Mutations in a minibinder against a TfoX N-terminal domain-containing protein

A phenylalanine on a loop marks the binding site of this target, a bacterial TfoX N-terminal domain-containing protein. It belongs to a nonpolar patch bordered by lysines and arginines. All structures and outcomes described here are computed predictions, untested by experiment.

Target sequence: MDLLKPKAGSSHPLQWVVEPLEEEPSFIVKAMFGCRGCYLFGRLVLVLASRGREPWTGLLLPTEKKHHASLRREHHGLATHPVLKKWLYLPESKDDFEDAAHALVESVLANDPRIGVEPKLKSLKRVER

Starting binder, 63 residues: NEEEIEERLFEIAESFAERIKKQNLSEEAVERIIKALFKYFRKLSGNERVQDEAMQLFFEIIQ

Modelled complex:
């Protein structure tokens, strides 16, 4: 067991999903209604949920409704989130969750224009606008 | 006008979120609030994009 304590905000059960993003200079994680909101390239690109019941246990994928069909075709585990219907959802309970999550993160790293939304919180908006 | 309605919706989302973010809400309470908030936003604006963006602001503020 590593004797060093993890940093604040790094104890989320699904944090391992976004480890590949942690090396990116623009990567930010922020608490968000009991989840972890992950921002990359100035956009909210992923939300980690571990509330112990559906539909709040898995990955939420911020996107627009116009992208749902193509994203679901390419990422078979994705479904429309039943509460946040603009977004897609990959439940942790899916048998192939790890592989599906890695595929989503690869698309995030590739800066897929269908993934992510502009943040609405002022401190997270791009200054170049 | 549309711009004023959008600004009002965002102001409501921000103010409401700031008031409740200090609460230790159960999962069921969070879901009930979200559903009620969508219903409230739909009454204030028919623009689905504005509703969804205001809800996103709400989520970004509450913890």
């Amino acid at each position: 067991m590593d004797l060093l304590k993890p940093k604040a905000g790094s104890s989320h059960p699904l944090q391992w999903v976004v480890e590949p993003l942690e090396e990116e200079p623009s990567f930010i994680v922020k608490a968000m209604f009991g989840c972890r909101g992950c921002y990359l390239f100035g956009r909210l690109v992923l939300v980690l949920a571990s509330r112990g019941r559906e539909p709040w246990t898995g990955l939420l994928l911020p996107t627009e409704k116009k992208h749902h069909a193509s994203l679901r075709r390419e990422h078979h585990g994705l479904a429309t989130h039943p509460v946040l219907k603009k977004w897609l959802y990959l439940p942790e309970s899916k048998d192939d969750f790890e592989d599906a999550a890695h595929a989503l993160v690869e698309s995030v790293l590739a800066n897929d224009p269908r993934i992510g939304v502009e943040p609405k919180l002022k401190s997270l908006k791009r200054v170049e606008r | 006008n549309e711009e004023e309605i959008e600004e009002r919706l965002f102001e409501i989302a921000e103010s409401f979120a700031e008031r409740i973010k200090k609460q230790n809400l159960s999962e069921e309470a969070v879901e009930r609030i979200i559903k009620a908030l969508f219903k409230y936003f739909r009454k204030l604006s028919g623009n689905e994009r504005v509703q969804d963006e205001a809800m996103q602001l709400f989520f970004e503020i509450i913890q």

The binder meets that phenylalanine, target Phe33, with its second and third helices and its C-terminal tail. Mutations are always in the binder, and each variant is made from and compared with the parent, the best design so far.

Q56E and Q63N change third-helix Gln56, which touches target Trp87 and Lys120 and hydrogen-bonds to the Glu118 backbone, and tail residue Gln63, which meets target Ala31 and Gly34. The predicted result is a loss of binding relative to the parent. The variant has no reliable placement, but glutamate would lack the amide that donates a hydrogen bond to a backbone carbonyl.

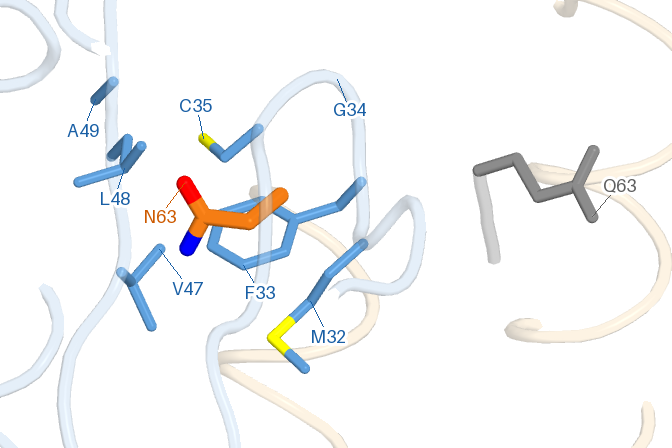
Q63N overlaid on the parent's pose near target Phe33 and Gly34, with the old side chain gray, the new one orange and target residues blue. Each close-up shows one of several predicted models, with close polar atoms joined by dashes; the text follows the consensus of the predictions, so the two can differ.

Q56M and I62D replace the same glutamine and Ile62, which holds target Phe33 by nonpolar contact and a backbone hydrogen bond. Following these mutations, the modelled complex is far less stable. Its geometry is uncertain; a charge beside the phenyl ring and the missing amide could both contribute.

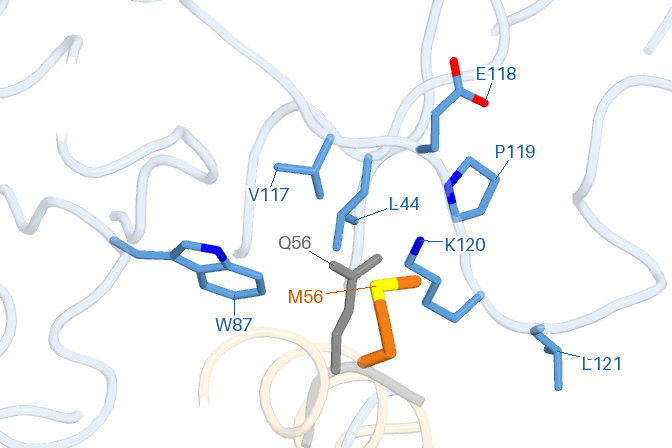
Q56M overlaid on the parent's pose, with target Trp87, Glu118 and Lys120.

V30Y and E60R alter Val30, against target Phe33, and Glu60, which hydrogen-bonds to target Tyr39 and the backbone of Lys120 and Leu121. The model expects binding to fall. No dependable pose emerges, though arginine presumably cannot replace a carboxylate as hydrogen-bond acceptor.

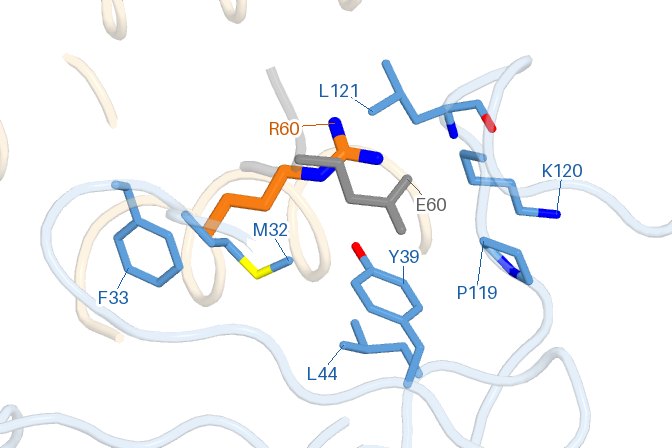
E60R overlaid on the parent's pose, with target Tyr39, Lys120 and Leu121.

E27A and F59V shorten Glu27, salt-bridged to target Arg53, and Phe59, which lies against target Met32, Phe33 and Leu84. With both applied, predicted binding is greatly reduced. The new contacts are unresolved, but valine may be too small to cover this nonpolar patch.

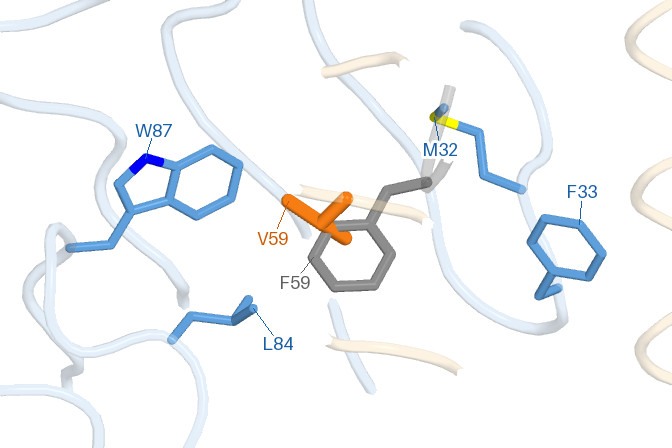
F59V with target Met32, Phe33, Leu84 and Trp87.

D52Y and Q56Y put rings in place of Asp52, beside target Lys86, and Gln56, beside target Trp87. The computed result is a large loss of binding. The binder cannot be placed with confidence; removing an acid near lysines while adding bulk on adjacent helical turns may be responsible.

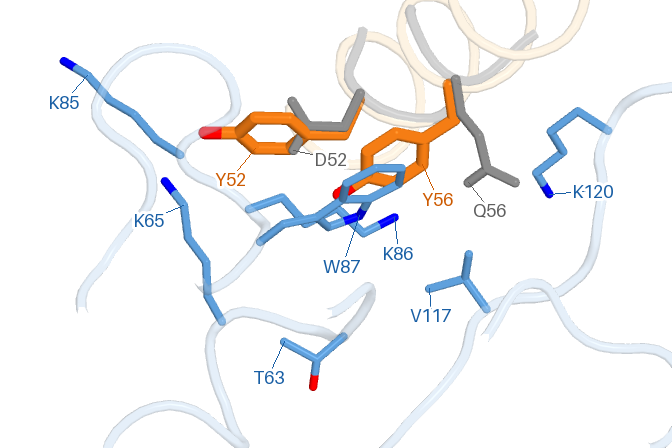
D52Y and Q56Y overlaid on the parent's pose, with target Lys65, Lys86 and Trp87.

D52K and L57A reverse the charge next to target Lys86 and trim Leu57, which rests on target Lys120. The complex is predicted to be much less stable. Without a trustworthy pose, charge repulsion and lost nonpolar contact remain plausible but inseparable causes.

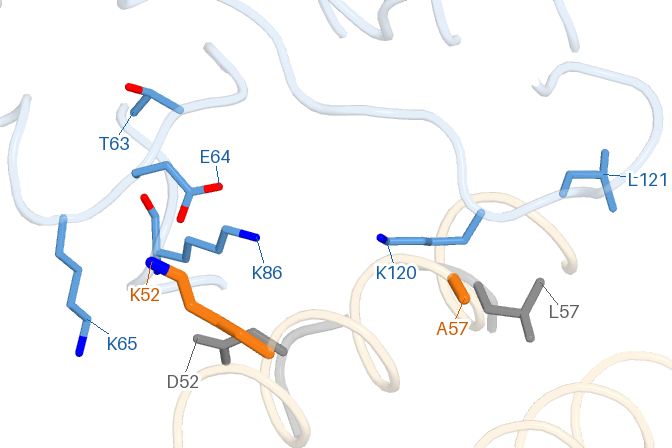
D52K and L57A overlaid on the parent's pose, with target Lys65, Lys86 and Lys120.

E27A and L57Y change the glutamate touching target Arg51 and Arg53 and the leucine on target Lys120. The model expects binding to hold, and the parent is kept. Ala27 hardly reaches the arginines, while Tyr57 spans target Lys120 and Leu121, and new salt bridges form to target Lys65 and Lys86. Gains and losses may cancel.

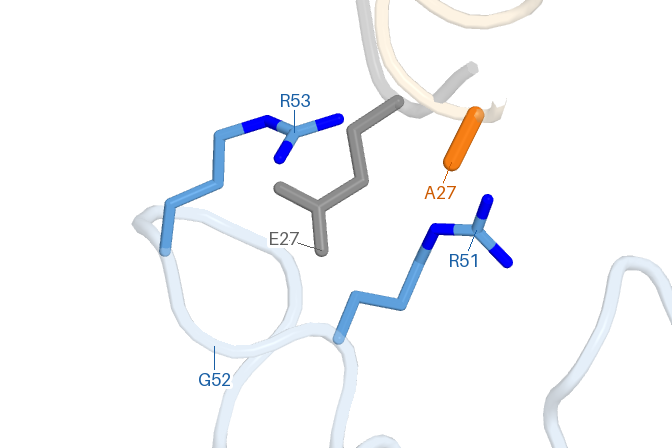
E27A with target Arg51, Gly52 and Arg53.

F59V and Q63N shrink the ring beside target Met32 and Phe33 and the tail residue beside target Ala31. With the pair applied, modelled binding is reduced. The arrangement is uncertain, although poorer filling of the nonpolar patch is again a reasonable inference.

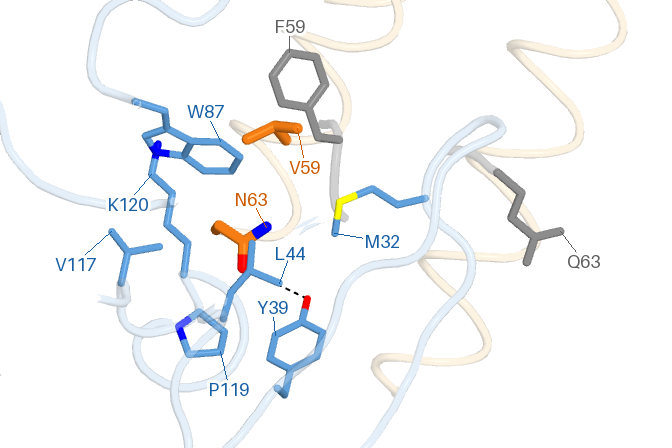
F59V and Q63N with target Met32, Tyr39 and Trp87.

Q56Y and Q63T replace the glutamines that hydrogen-bond to the target backbone at Glu118 and Gly34. The predicted result is parity with the parent, which stays. The binder docks differently: Tyr56 touches target Leu84, while Thr63 hydrogen-bonds to target Lys86 and meets Trp87 and Val117. Repositioning may be what accommodates the tyrosine.

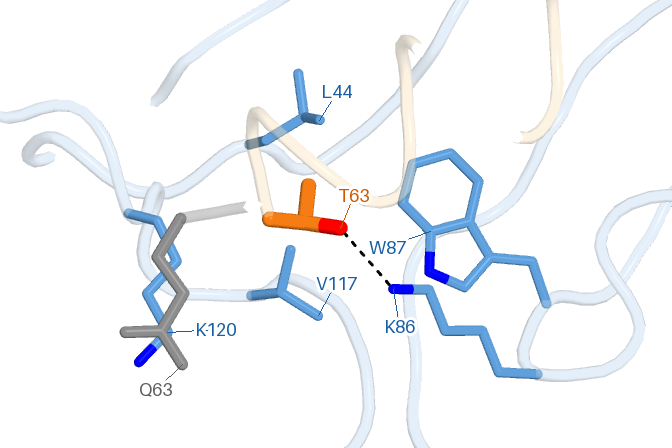
Q63T with target Lys86, Trp87 and Val117, the parent overlaid on the variant's pose.

E28I and E60G change Glu28, which only grazes target Arg53, and Glu60, the partner of target Tyr39. Following these mutations, the computed complex is less stable. No clear pose results, but glycine removes the side-chain hydrogen bonds and may loosen the third helix.

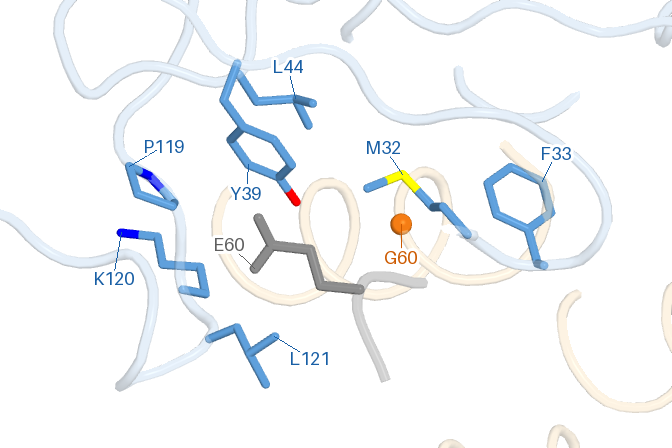
E60G overlaid on the parent's pose, with target Tyr39, Pro119 and Lys120.

E31D and F59I alter Glu31, which pairs with target Arg53 and touches Val83, and Phe59 on the nonpolar patch. The model expects binding to fall sharply. Contacts cannot be assigned; the shorter acid may reach poorly, and branched isoleucine may be a poor substitute for a flat ring.

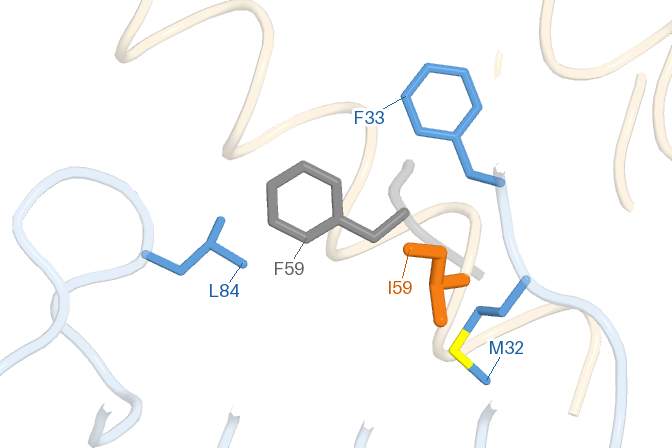
F59I with target Met32, Phe33 and Leu84.

E27I and E31Q neutralize the second-helix glutamates salt-bridged to target Arg53. Predicted binding is roughly maintained, and neither mutation is adopted. In a different pose, Ile27 meets target Met32, Leu121 and Leu124, while Gln31 hydrogen-bonds to the target Phe33 backbone. These contacts perhaps offset the lost charge pairs.

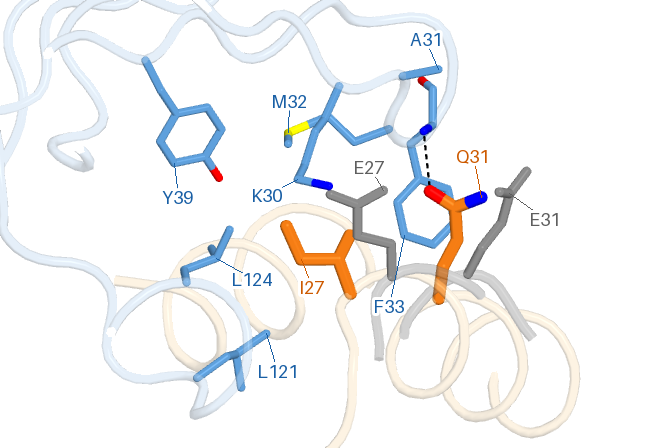
E27I and E31Q with target Met32, Phe33 and Leu121, the parent overlaid on the variant's pose.

V30K and L57Y replace the valine on target Phe33 and the leucine on target Lys120. The predicted result is a large gain in binding, and this variant becomes the parent. Binder Lys30 still touches Phe33, Tyr57 extends to target Leu121, and Asp52 pairs with target Lys65, although Glu60 loses its bond to Tyr39. The broader ring plausibly helps, but L57Y gave only parity alongside E27A, so neither mutation can take sole credit.

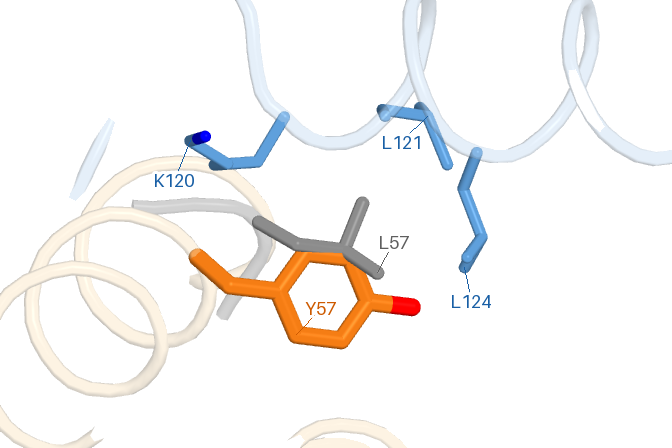
L57Y with target Lys120, Leu121 and Leu124.

E6R and E53D change first-helix Glu6, which has no persistent target contact, and Glu53, which pairs with target Lys86 and Lys120 but lies near target Glu64. The modelled complex is more stable, and both mutations are carried forward. Arg6 makes no lasting contact, Asp53 keeps the Lys120 bridge, and binder Lys35 and Phe38 settle against target Val83. The shorter acid may ease repulsion from Glu64, though an indirect effect of Arg6 is possible.

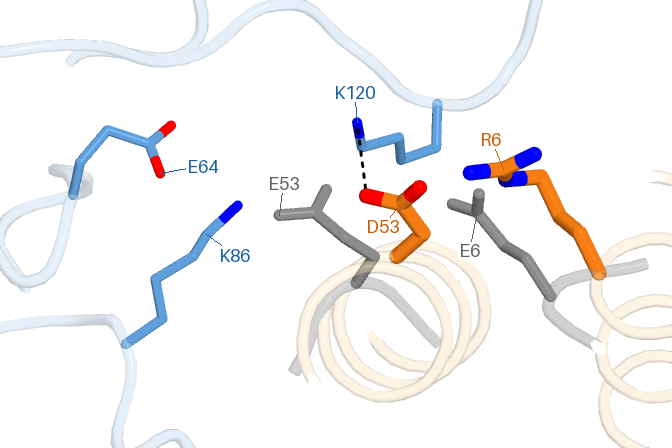
E53D and E6R, with target Glu64, Lys86 and Lys120.

E31L and E60F put nonpolar groups in place of Glu31, now bridging target Arg51 and Arg53, and Glu60, again bonded to target Tyr39. The model expects binding to drop steeply. The docking is ill defined, possibly because both helices lose polar anchors.

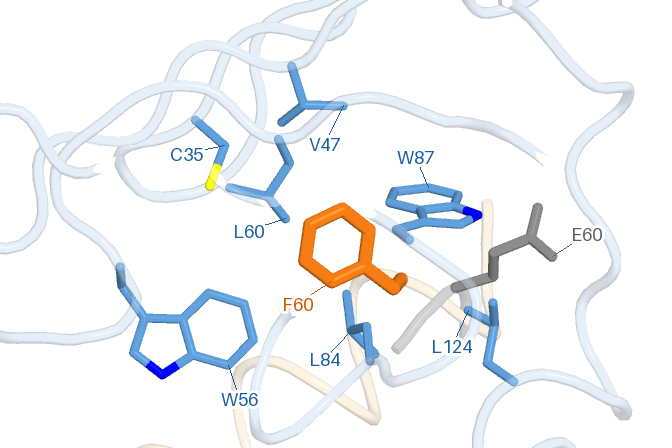
E60F with target Val47, Trp56, Leu84 and Trp87.

Q56E and E60F alter the residues that hydrogen-bond to the target backbone at Glu118 and Lys120. With both applied, computed binding is much reduced. No pose is convincing, and neither new side chain is likely to reproduce its predecessor's bond to that loop.

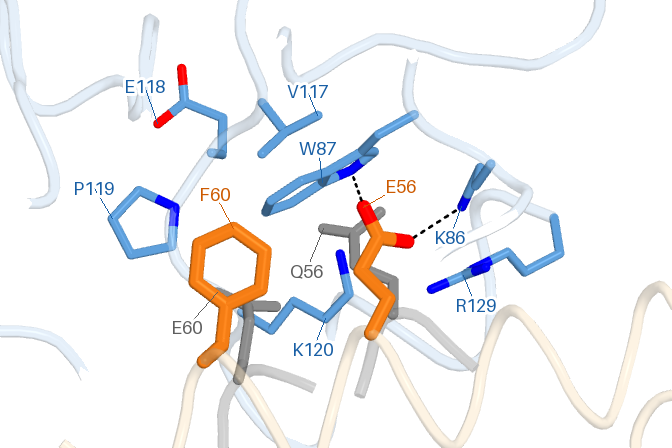
Q56E and E60F with target Trp87, Glu118, Pro119 and Lys120.

E31L and F59V remove the acid facing the target arginines and the ring that now also reaches target Val47, Trp56 and Trp87. The prediction is a large loss of binding relative to the parent. Placement is doubtful, but lost salt bridges and an underfilled patch could each be costly.

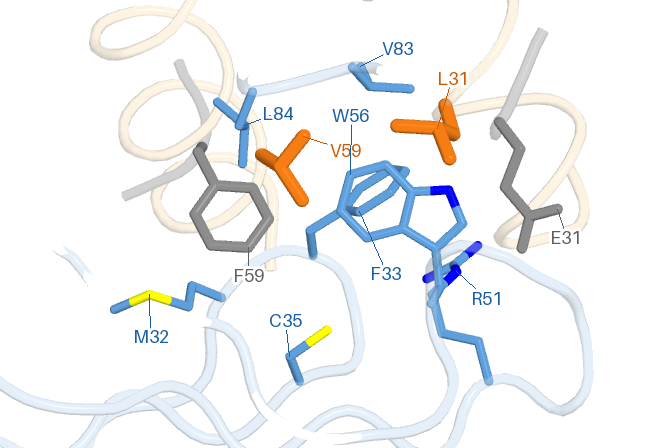
E31L and F59V overlaid on the parent's pose, with target Phe33, Arg51 and Trp56.

Q56E and F59V change the glutamine bonded to target Lys86 and Glu118 and the same central ring. Following them, the predicted complex is far less stable. Glu56 forms salt bridges with target Lys86 and Lys120 and a hydrogen bond to Trp87 but loses the Glu118 bond, while Val59 retains only target Leu84. The new charge pairs apparently cannot repay these losses.

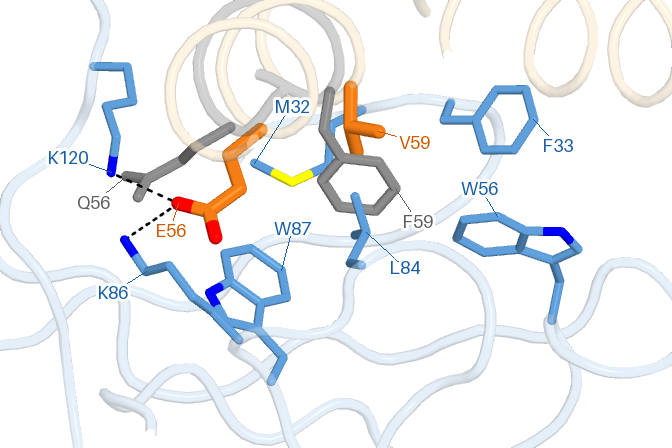
Q56E and F59V with target Phe33, Leu84, Lys86 and Lys120.

The best design carries E6R, V30K, E53D and L57Y, and is predicted to bind far better than the starting binder, with a confidently modelled interface.

Final sequence: NEEEIRERLFEIAESFAERIKKQNLSEEAKERIIKALFKYFRKLSGNERVQDDAMQYFFEIIQ

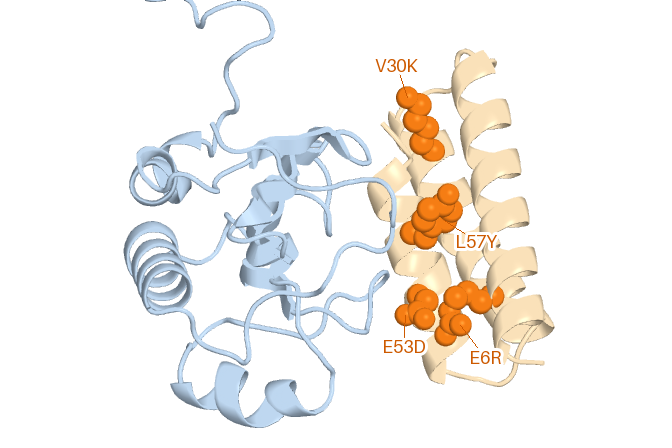
The whole final complex, with the target pale blue, the binder pale orange and side chains that differ from the start as orange spheres.

The predictions favor an aromatic center surrounded by polar anchors, although paired mutations leave each residue's share an inference. Binder Phe59 fills the patch around target Met32, Phe33, Leu84 and Trp87, while binder Ile34 and Ile62 flank Phe33. Gln56 supplies an amide and Glu60 a carboxylate for the target loop from Glu118 to Lys120. Acids at binder positions 31, 48, 52 and 53 suit the target's arginines and lysines. Tyr57 is favored together with Lys30, and Asp53 together with Arg6, whereas position 27 can tolerate losing its charge.

The predictions disfavor smaller aliphatic residues at binder position 59 and replacement of Glu60 or Asp52, since every variant with such a change fares worse. A charge at position 62 is also suspect. Replacing Gln56 or Glu31 reaches parity only when the binder shifts to another pose, so both are best kept in this one.